# Designing a minibinder against a Clostridium amidase

A tryptophan, with its broad indole ring, marks the binding site on this N-acetylmuramoyl-L-alanine amidase from Clostridium. Beside it runs a strand whose backbone is available for pairing. All structures and binding effects here are model predictions, not experimental results.

Target sequence: MHLVNGSTISLDAGYKCYPNADSIGNRLEEQYTKEVLNLVIEKLNALGYEAIDCTPWNEKFNFVGDSLSYRVRNINKLNSSLHLEFSFHLYHKKAIECWVSGYGKAFKFAEKILKEVSTLNYYDRGVKLGENYLISHNNMPTIIIRLFFEESIERCRKDELNAIATNIVNAITSE

Starting binder, 79 residues: MDENYAYLTVYTDKGTYEYSIPLDKNAKERAKEILLTLAKKADIYAVVIDGFQNKEEVEEVFEVVKKIIRDHLKKIEKR

Co-folded model of the target and the binder:
């Protein structure tokens, strides 16, 4: 199973990475999320997909819920085939998990993403059933991709972020 | 062994809360009670469930989560 060639995919950086919520997230978490998001968009565009960044970079929100509501409204104006949200989190080891609402298309894509990224020595924490505003209210299959990095590592290298993005793109565009 | 647990992770404006719930006949109702109690103290914006094997139980718990999140976001949209 793969995204139909040339289809539209929407993406956002998770709530911890929006510009006005410094008190919610770590700067490295936000930086890595933004970098992976941009790399995934670049690679999807290069393959002929229409990849649309739905992150409200130029907005300011006092509360996480305001950002989530705004994102859903803008995402649902699109007829995208899949929505991906990215976030990085501090953890005691490199790991990946995905949140989906059920066992449909999003679940199948999430399993492929976990399989591909785990080849980069990311521990596969599995596909979790979760509910948040995006998963509940988005009109298309939606996956929350949560990436974890070690606190003791000051930086995730540029080539590592590029490899993560490559493997995510391969997971959703290949058979 | 017959010991099974479900795990509930609740993301709020006050922090992240993790619960282990024994998988017995009361697990579903215990999860709902945790969520409703926490919603009185904090703004819940995400819940993740792991370890439940009964789809109907997961759906019932998620209906409570959807209502909590929807009610919170309606309040935000009115501002």
């Amino acid at each position: 199973m793969h995204l139909v060639n040339g289809s539209t995919i929407s993406l956002d950086a998770g709530y911890k990475c929006y510009p006005n919520a410094d008190s919610i997230g770590n700067r490295l978490e936000e930086q890595y999320t933004k970098e992976v998001l941009n790399l995934v968009i670049e690679k999807l565009n290069a393959l002929g997909y229409e990849a649309i960044d739905c992150t409200p970079w130029n907005e300011k929100f006092n509360f996480v819920g305001d950002s989530l509501s705004y994102r859903v409204r803008n995402i649902n104006k699109l007829n995208s085939s899949l929505h991906l949200e990215f976030s990085f989190h501090l953890y005691h080891k490199k790991a990946i998990e995905c949140w989906v609402s059920g066992y449909g298309k999003a679940f199948k894509f999430a399993e492929k993403i976990l399989k591909e990224v785990s080849t980069l020595n990311y521990y596969d924490r599995g596909v979790k059933l979760g509910e948040n505003y995006l998963i509940s209210h988005n009109n298309m299959p939606t996956i929350i991709i949560r990436l974890f990095f070690e606190e003791s590592i000051e930086r995730c290298r540029k080539d590592e972020l590029n490899a993560i993005a490559t493997n995510i793109v391969n997971a959703i565009t290949s058979e | 062994m017959d010991e099974n647990y479900a795990y509930l992770t609740v993301y709020t404006d006050k922090g992240t809360y993790e619960y282990s719930i024994p998988l017995d006949k009361n697990a579903k109702e215990r999860a709902k009670e945790i969520l409703l109690t926490l919603a009185k103290k904090a703004d819940i914006y995400a819940v993740v469930i792991d370890g439940f094997q009964n789809k109907e139980e997961v759906e019932e718990v998620f209906e409570v989560v959807k209502k909590i999140i929807r009610d919170h976001l309606k309040k935000i949209e009115k501002r």

The binder's third strand pairs with target Leu129 and Glu131 beside target Trp99, while its second helix reaches toward target Tyr133. Every substitution is in the binder, and each variant is built on and compared with the baseline, the best design so far.

## The paired strand and the helix beside it

Problem: Predict the consequence of Ala46→Met + Phe62→Ile for target engagement.

Solution: Probably weaker engagement. Binder Ala46 originally sits against target Trp99 and Asn132, and binder Phe62 covers target Leu129, Gly130 and Glu131. The variant cannot be placed reliably, so its contacts are unknown.

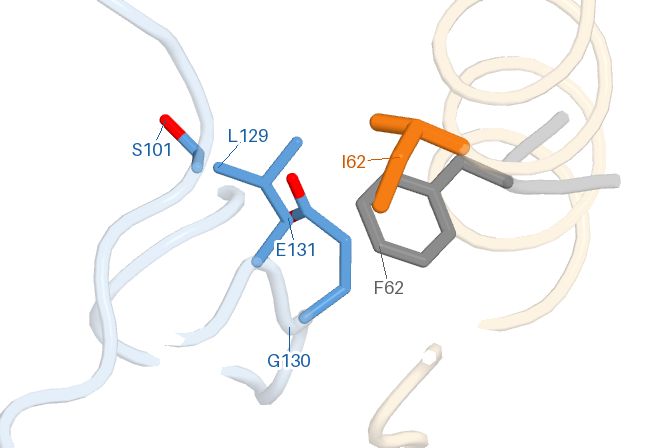
Phe62→Ile near target Leu129, Gly130 and Glu131, with the old side chain gray, the new one orange and target residues blue. Dashes in these pictures mark polar contacts in a single prediction; a bond that most other predictions lack is treated as absent in the text.

Problem: Rate Ile49→Thr + Glu59→Leu: helps, hurts, or neutral?

Solution: It is predicted to help and becomes the baseline. Binder Thr49 keeps the backbone pairing with target Leu129 and adds a hydrogen bond to that backbone, as a hydroxyl group can. Helix position 59 has no persistent target contact before or after.

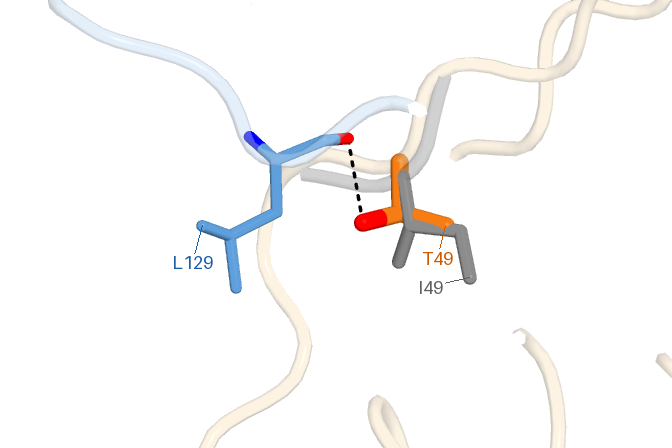
Ile49→Thr beside target Leu129.

Problem: Could Phe62→Met + Leu73→Phe give the binder a tighter hold on the target?

Solution: Yes, a much tighter predicted hold, and both substitutions carry forward. Flexible binder Met62 covers the same target residues as the ring it replaces. Binder Phe73 adds target Val72 to leucine's contacts with target Ser69, Tyr133 and His137, and binder Leu59 now meets target Tyr103. Better nonpolar packing is plausible, though neither substitution can claim the gain alone.

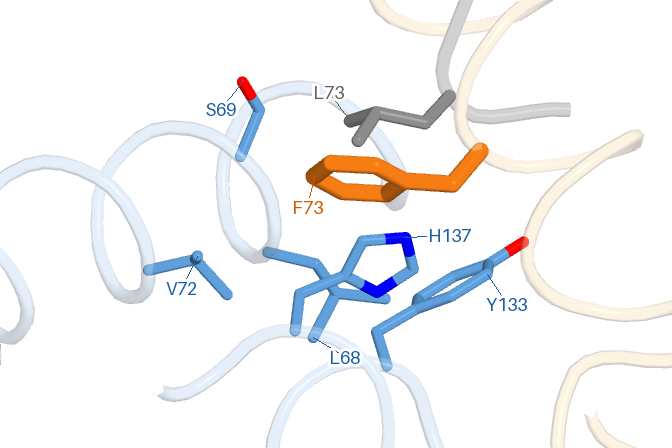
Leu73→Phe among target Ser69, Val72, Tyr133 and His137.

## The rim around target Tyr103 and Tyr133

Problem: Is this binder improved by Val58→Met + Arg70→His?

Solution: It appears not; predicted binding worsens. Binder Val58 touches target Tyr103 and Leu129, but the longer methionine keeps only Leu129, suggesting limited room. Binder His70 hydrogen-bonds to target His137, which arginine only grazes, without rescuing the pair.

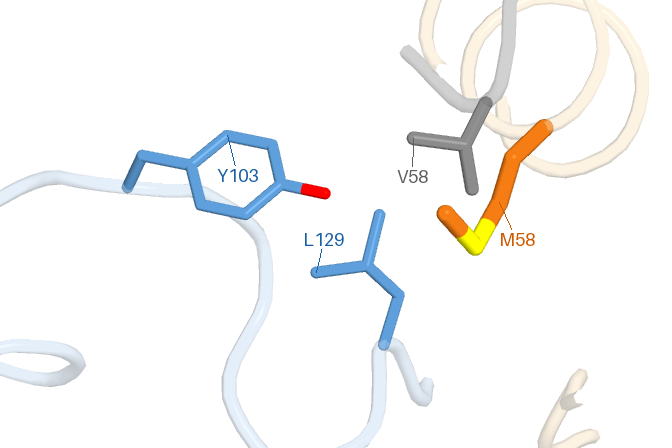
Val58→Met near target Tyr103 and Leu129.

Problem: Is the Tyr45→Met + Leu59→Asn variant predicted to strengthen or weaken binding?

Solution: It is predicted to weaken it. On the binder's strand, Met45 keeps target Tyr133 but loses target Tyr18. Polar binder Asn59 gives up leucine's contact with target Tyr103. Losing cover over either aromatic ring could explain the decline.

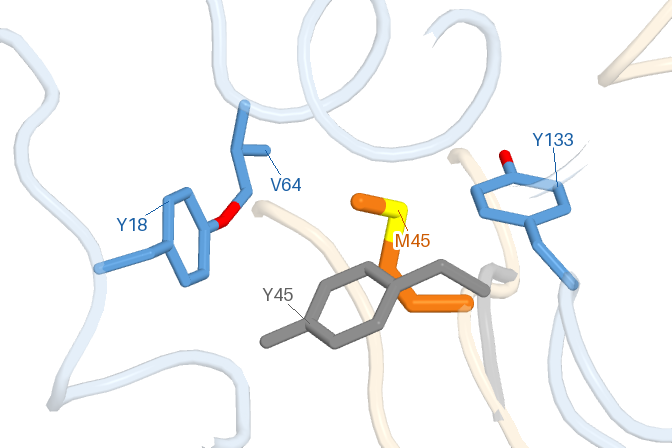
Tyr45→Met near target Tyr18 and Tyr133.

Problem: How should Arg70→Met + Glu77→Asn rank against the baseline?

Solution: Level in predicted binding, so the baseline stays. Binder Met70, like arginine, only brushes target His137. Near the helix end, binder Asn77 turns a faint contact with target Ser69 into a hydrogen bond, which may merely replace one to water.

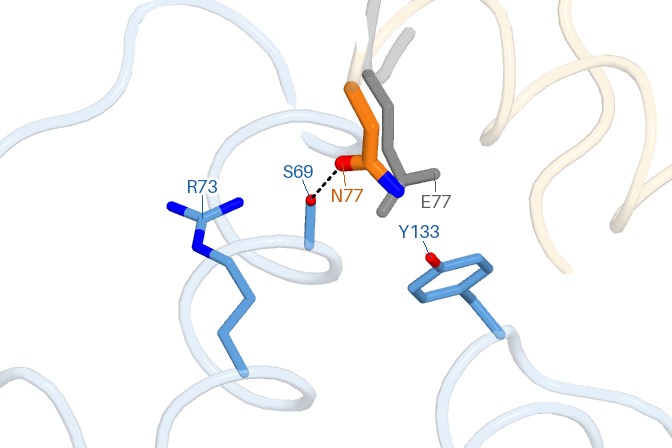
Glu77→Asn near target Ser69 and Tyr133.

Problem: Predict the consequence of Tyr11→Ile + Phe73→Met for target engagement.

Solution: Probably weaker engagement. On the binder's first strand, Ile11 still touches target Trp99, though without an aromatic face. Binder Met73 trades target Val72 and His137 for Gly65, and several neighboring binder residues lose target Tyr133. Removing either ring may loosen the fit.

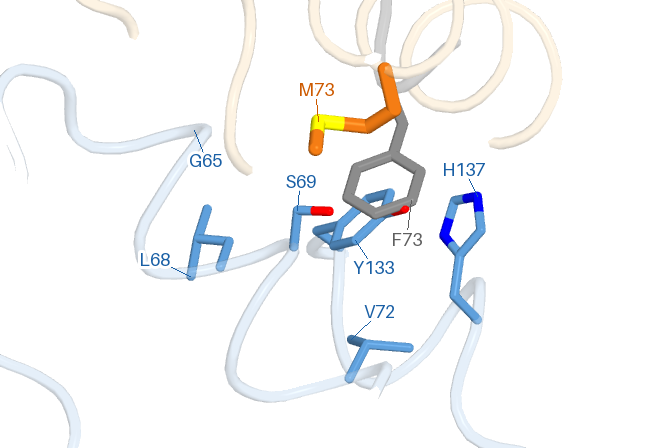
Phe73→Met among target Gly65, Val72, Tyr133 and His137.

## The surface around target Leu129 and Glu131

Problem: Rate Val48→Ile + Met62→Arg: helps, hurts, or neutral?

Solution: It is predicted to hurt badly. Binder Ile48 loses valine's contact with target Gly130. Binder Arg62 forms a salt bridge with target Glu131 and a hydrogen bond to the target Ser101 backbone, but leaves target Leu129 and Gly130. These polar gains apparently cannot replace nonpolar cover.

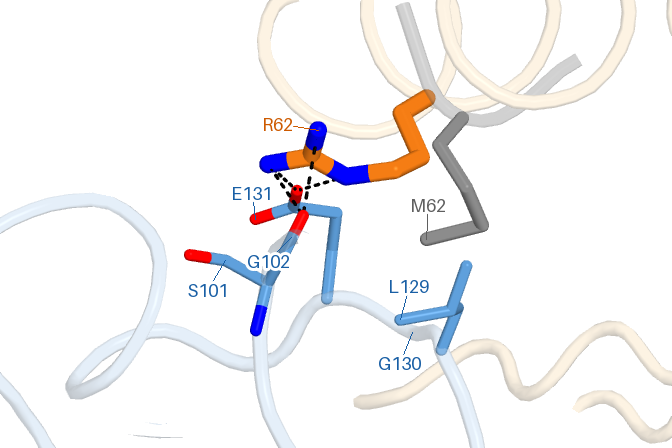
Met62→Arg near target Ser101, Leu129, Gly130 and Glu131.

Problem: Could Leu59→Val + Ile69→Val give the binder a tighter hold?

Solution: No, a looser hold is predicted. Binder Val59 hardly reaches target Tyr103, and binder Val69 keeps target Glu131 and Tyr133 but loses Asn132. Both helix residues remain hydrophobic, so shorter reach is a likely cause.

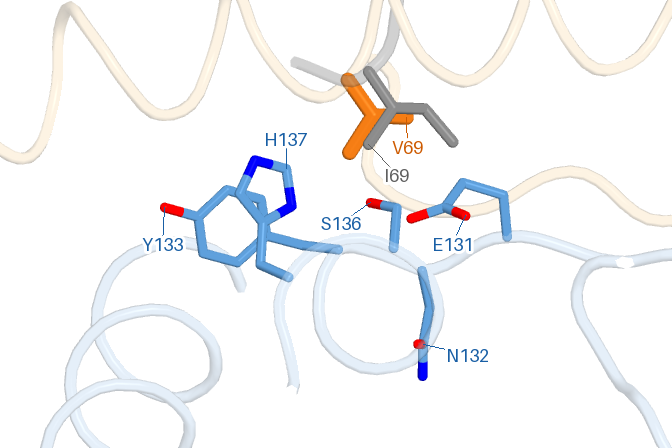
Ile69→Val beside target Glu131, Asn132 and Tyr133.

Problem: Is this binder improved by Ile44→Leu + Leu59→Glu?

Solution: It appears not; modelled binding worsens. Binder loop position 44 loses only a marginal contact with target Tyr133, while charged binder Glu59 no longer rests on target Tyr103. This fits the earlier replacements of Leu59 in suggesting that the ring favors a sufficiently long nonpolar partner.

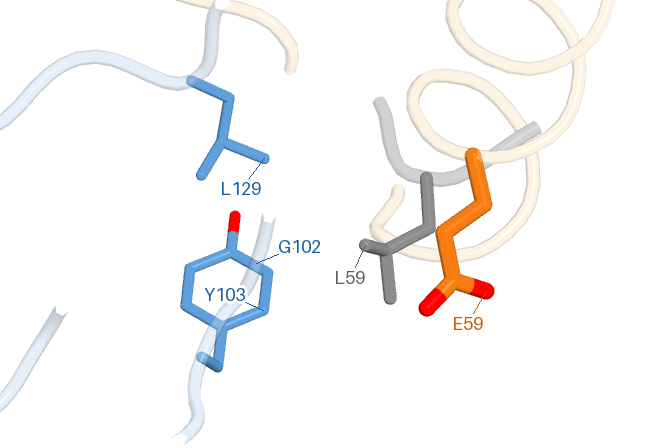
Leu59→Glu near target Tyr103 and Leu129.

Problem: Is the Val48→Pro + Lys66→Arg variant predicted to strengthen or weaken binding?

Solution: It is predicted to weaken it greatly. Binder Pro48 keeps target Trp99 but loses Lys128 and Gly130, and binder Asp50 also stops resting against target Lys128. Proline lacks a backbone NH and may distort the pairing strand. Binder Arg66 adds a salt bridge to its contact with target Glu131, evidently not enough to compensate.

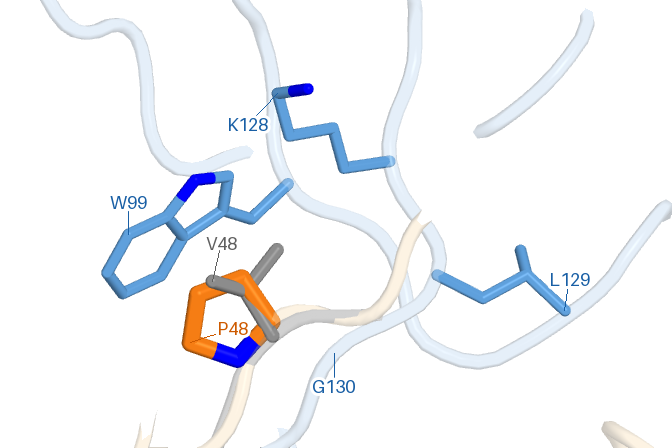
Val48→Pro beside target Trp99, Lys128 and Gly130.

Problem: How should Ala6→Gly + Val58→Ala rank against the baseline?

Solution: Above it in predicted binding, making this the new baseline. Binder position 6 has no lasting target contact either way, and binder Ala58 largely withdraws from target Tyr103 and Leu129. Meanwhile, binder Lys66 gains a hydrogen bond to the target Ser101 backbone. A smaller residue may let the helix settle differently, though the substituted residues' own contacts do not explain the gain.

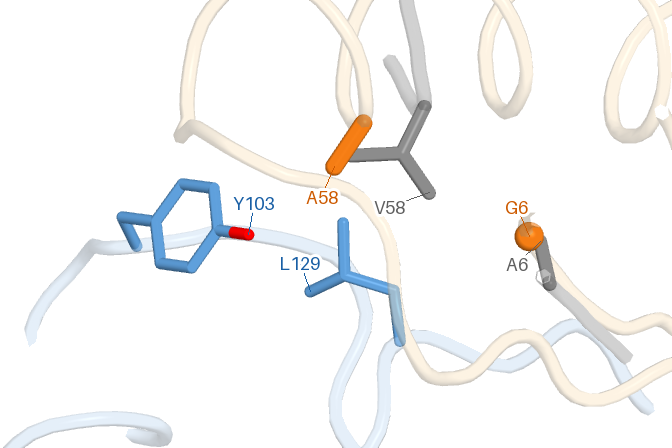
Val58→Ala + Ala6→Gly, with target Tyr103 and Leu129.

## Target Trp99 and the neighboring helix contacts

Problem: Predict the consequence of Ala46→Ser + Val48→Ile for target engagement.

Solution: Probably weaker engagement. Binder Ser46 keeps target Trp99 but loses Asn132. Binder Ile48 adds target Gly130, yet binder Lys66 separates from target Ser101. Added polarity or bulk on the strand may shift the neighboring helix.

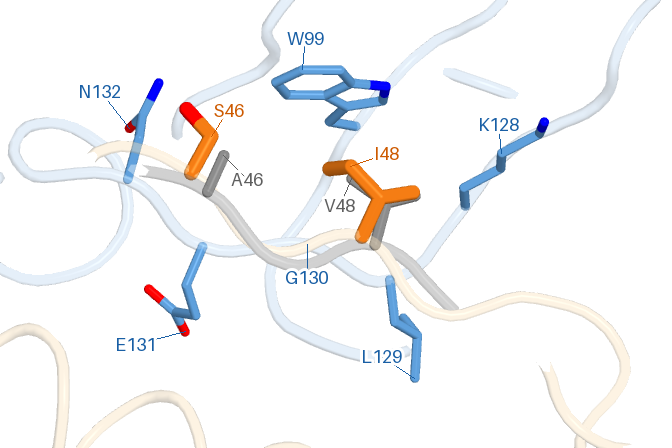
Val48→Ile + Ala46→Ser near target Trp99, Gly130 and Asn132.

Problem: Rate Met62→Ile + Ile76→Val: helps, hurts, or neutral?

Solution: It is predicted to hurt severely. Binder Ile62 keeps target Leu129 and Gly130 but loses Glu131, and binder Lys66 loses its hydrogen bond to target Ser101. Binder position 76 only skims target Gly65 in both designs. Suspicion therefore falls on isoleucine, which branches near the backbone and lacks methionine's reach.

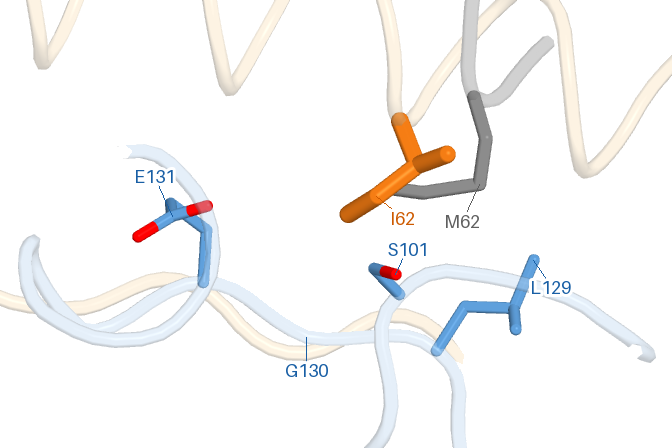
Met62→Ile beside target Leu129, Gly130 and Glu131.

Problem: Could Tyr11→Gln + Arg79→Met give the binder a tighter hold?

Solution: No, the computed hold is looser. Binder Tyr11 lies against target Tyr18 and Trp99, whereas glutamine only grazes Trp99. At the binder's tail, Met79 loses faint contacts with target Phe63 and Asp66. The missing aromatic packing seems the likelier cause.

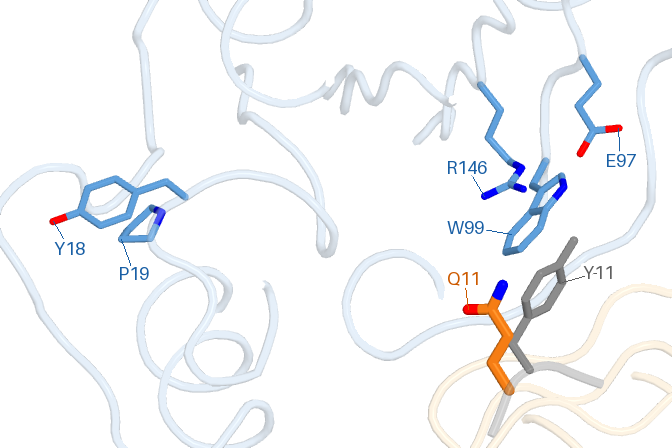
Tyr11→Gln near target Tyr18 and Trp99.

Problem: Is this binder improved by Thr49→Ile + Phe73→Leu?

Solution: It appears not; predicted binding hardly changes, and the baseline stays. Binder Ile49 retains backbone pairing with target Leu129 and exchanges the extra hydrogen bond for packing. Binder Leu73 keeps target Asn132 and Tyr133 but loses Ser136 and His137. Both substitutions restore starting residues, suggesting that the earlier gains owe much to their partners, Leu59 and Met62.

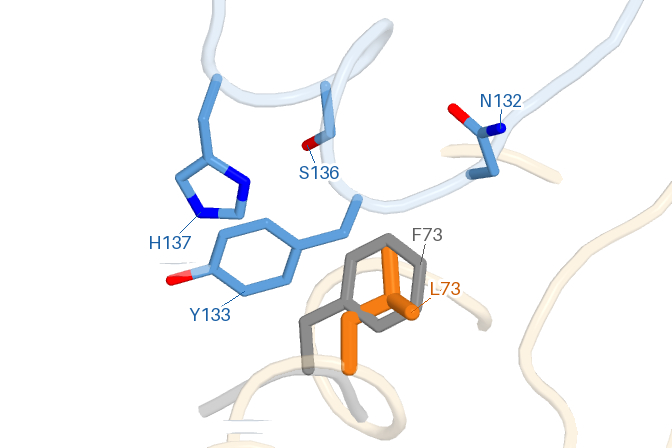
Phe73→Leu near target Asn132, Tyr133, Ser136 and His137.

Problem: Is the Lys25→Glu + Val48→Ile variant predicted to strengthen or weaken binding?

Solution: It is predicted to weaken it. Binder loop position 25 stays clear of the target. Binder Ile48 again adds target Gly130, while binder Lys66 loses packing against target Ser101 and binder Phe73 leaves target Ser136. Every variant containing Ile48 fares worse, suggesting that its extra bulk fits poorly, though it is never tested alone.

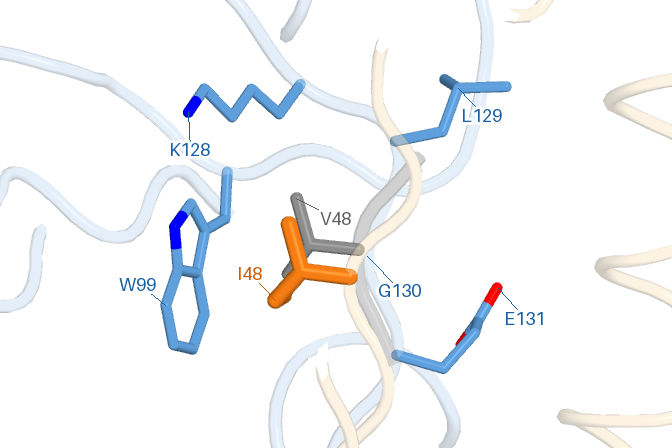
Val48→Ile beside target Trp99, Lys128 and Gly130.

## What the target wants

The best design carries Ala6→Gly + Ile49→Thr + Val58→Ala + Glu59→Leu + Phe62→Met + Leu73→Phe. It has a confidently modelled interface and is predicted to bind far better than the start.

Final binder: MDENYGYLTVYTDKGTYEYSIPLDKNAKERAKEILLTLAKKADIYAVVTDGFQNKEEALEVMEVVKKIIRDHFKKIEKR

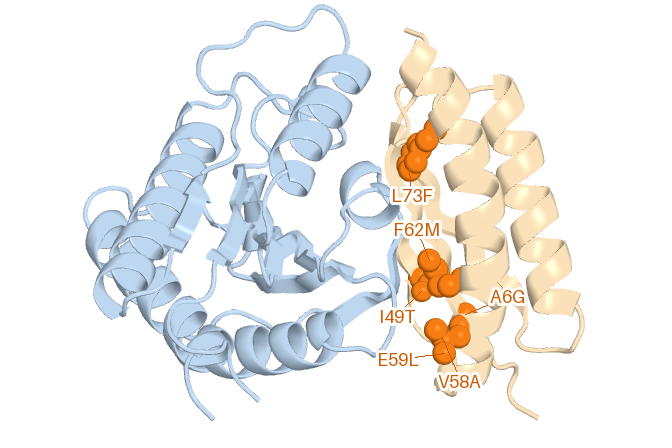
The final complex, with the target pale blue, the binder pale orange and side chains that differ from the start as orange spheres.

The predictions favor a binder strand whose positions 47 and 49 pair with the backbone of target Glu131 and Leu129, with threonine or isoleucine at 49. Around target Trp99, they favor compact binder Ala46 and Val48 and aromatic Tyr11. Binder Tyr45 covers target Tyr18, and binder Asp50 forms a salt bridge with target Lys128.

Along the binder's helix, they favor a small residue at 58, leucine at 59 against target Tyr103, and flexible, nonpolar methionine at 62 across target Leu129 to Glu131. Binder Lys66 reaches the target Ser101 backbone, Ile69 rests on target Glu131, and phenylalanine or leucine at 73 meets target Tyr133.

Although the substitutions all come in pairs, the predictions argue against proline or isoleucine at binder position 48, isoleucine or arginine at 62, and short or polar residues at 59. They also disfavor giving up nonpolar packing to gain a hydrogen bond or salt bridge.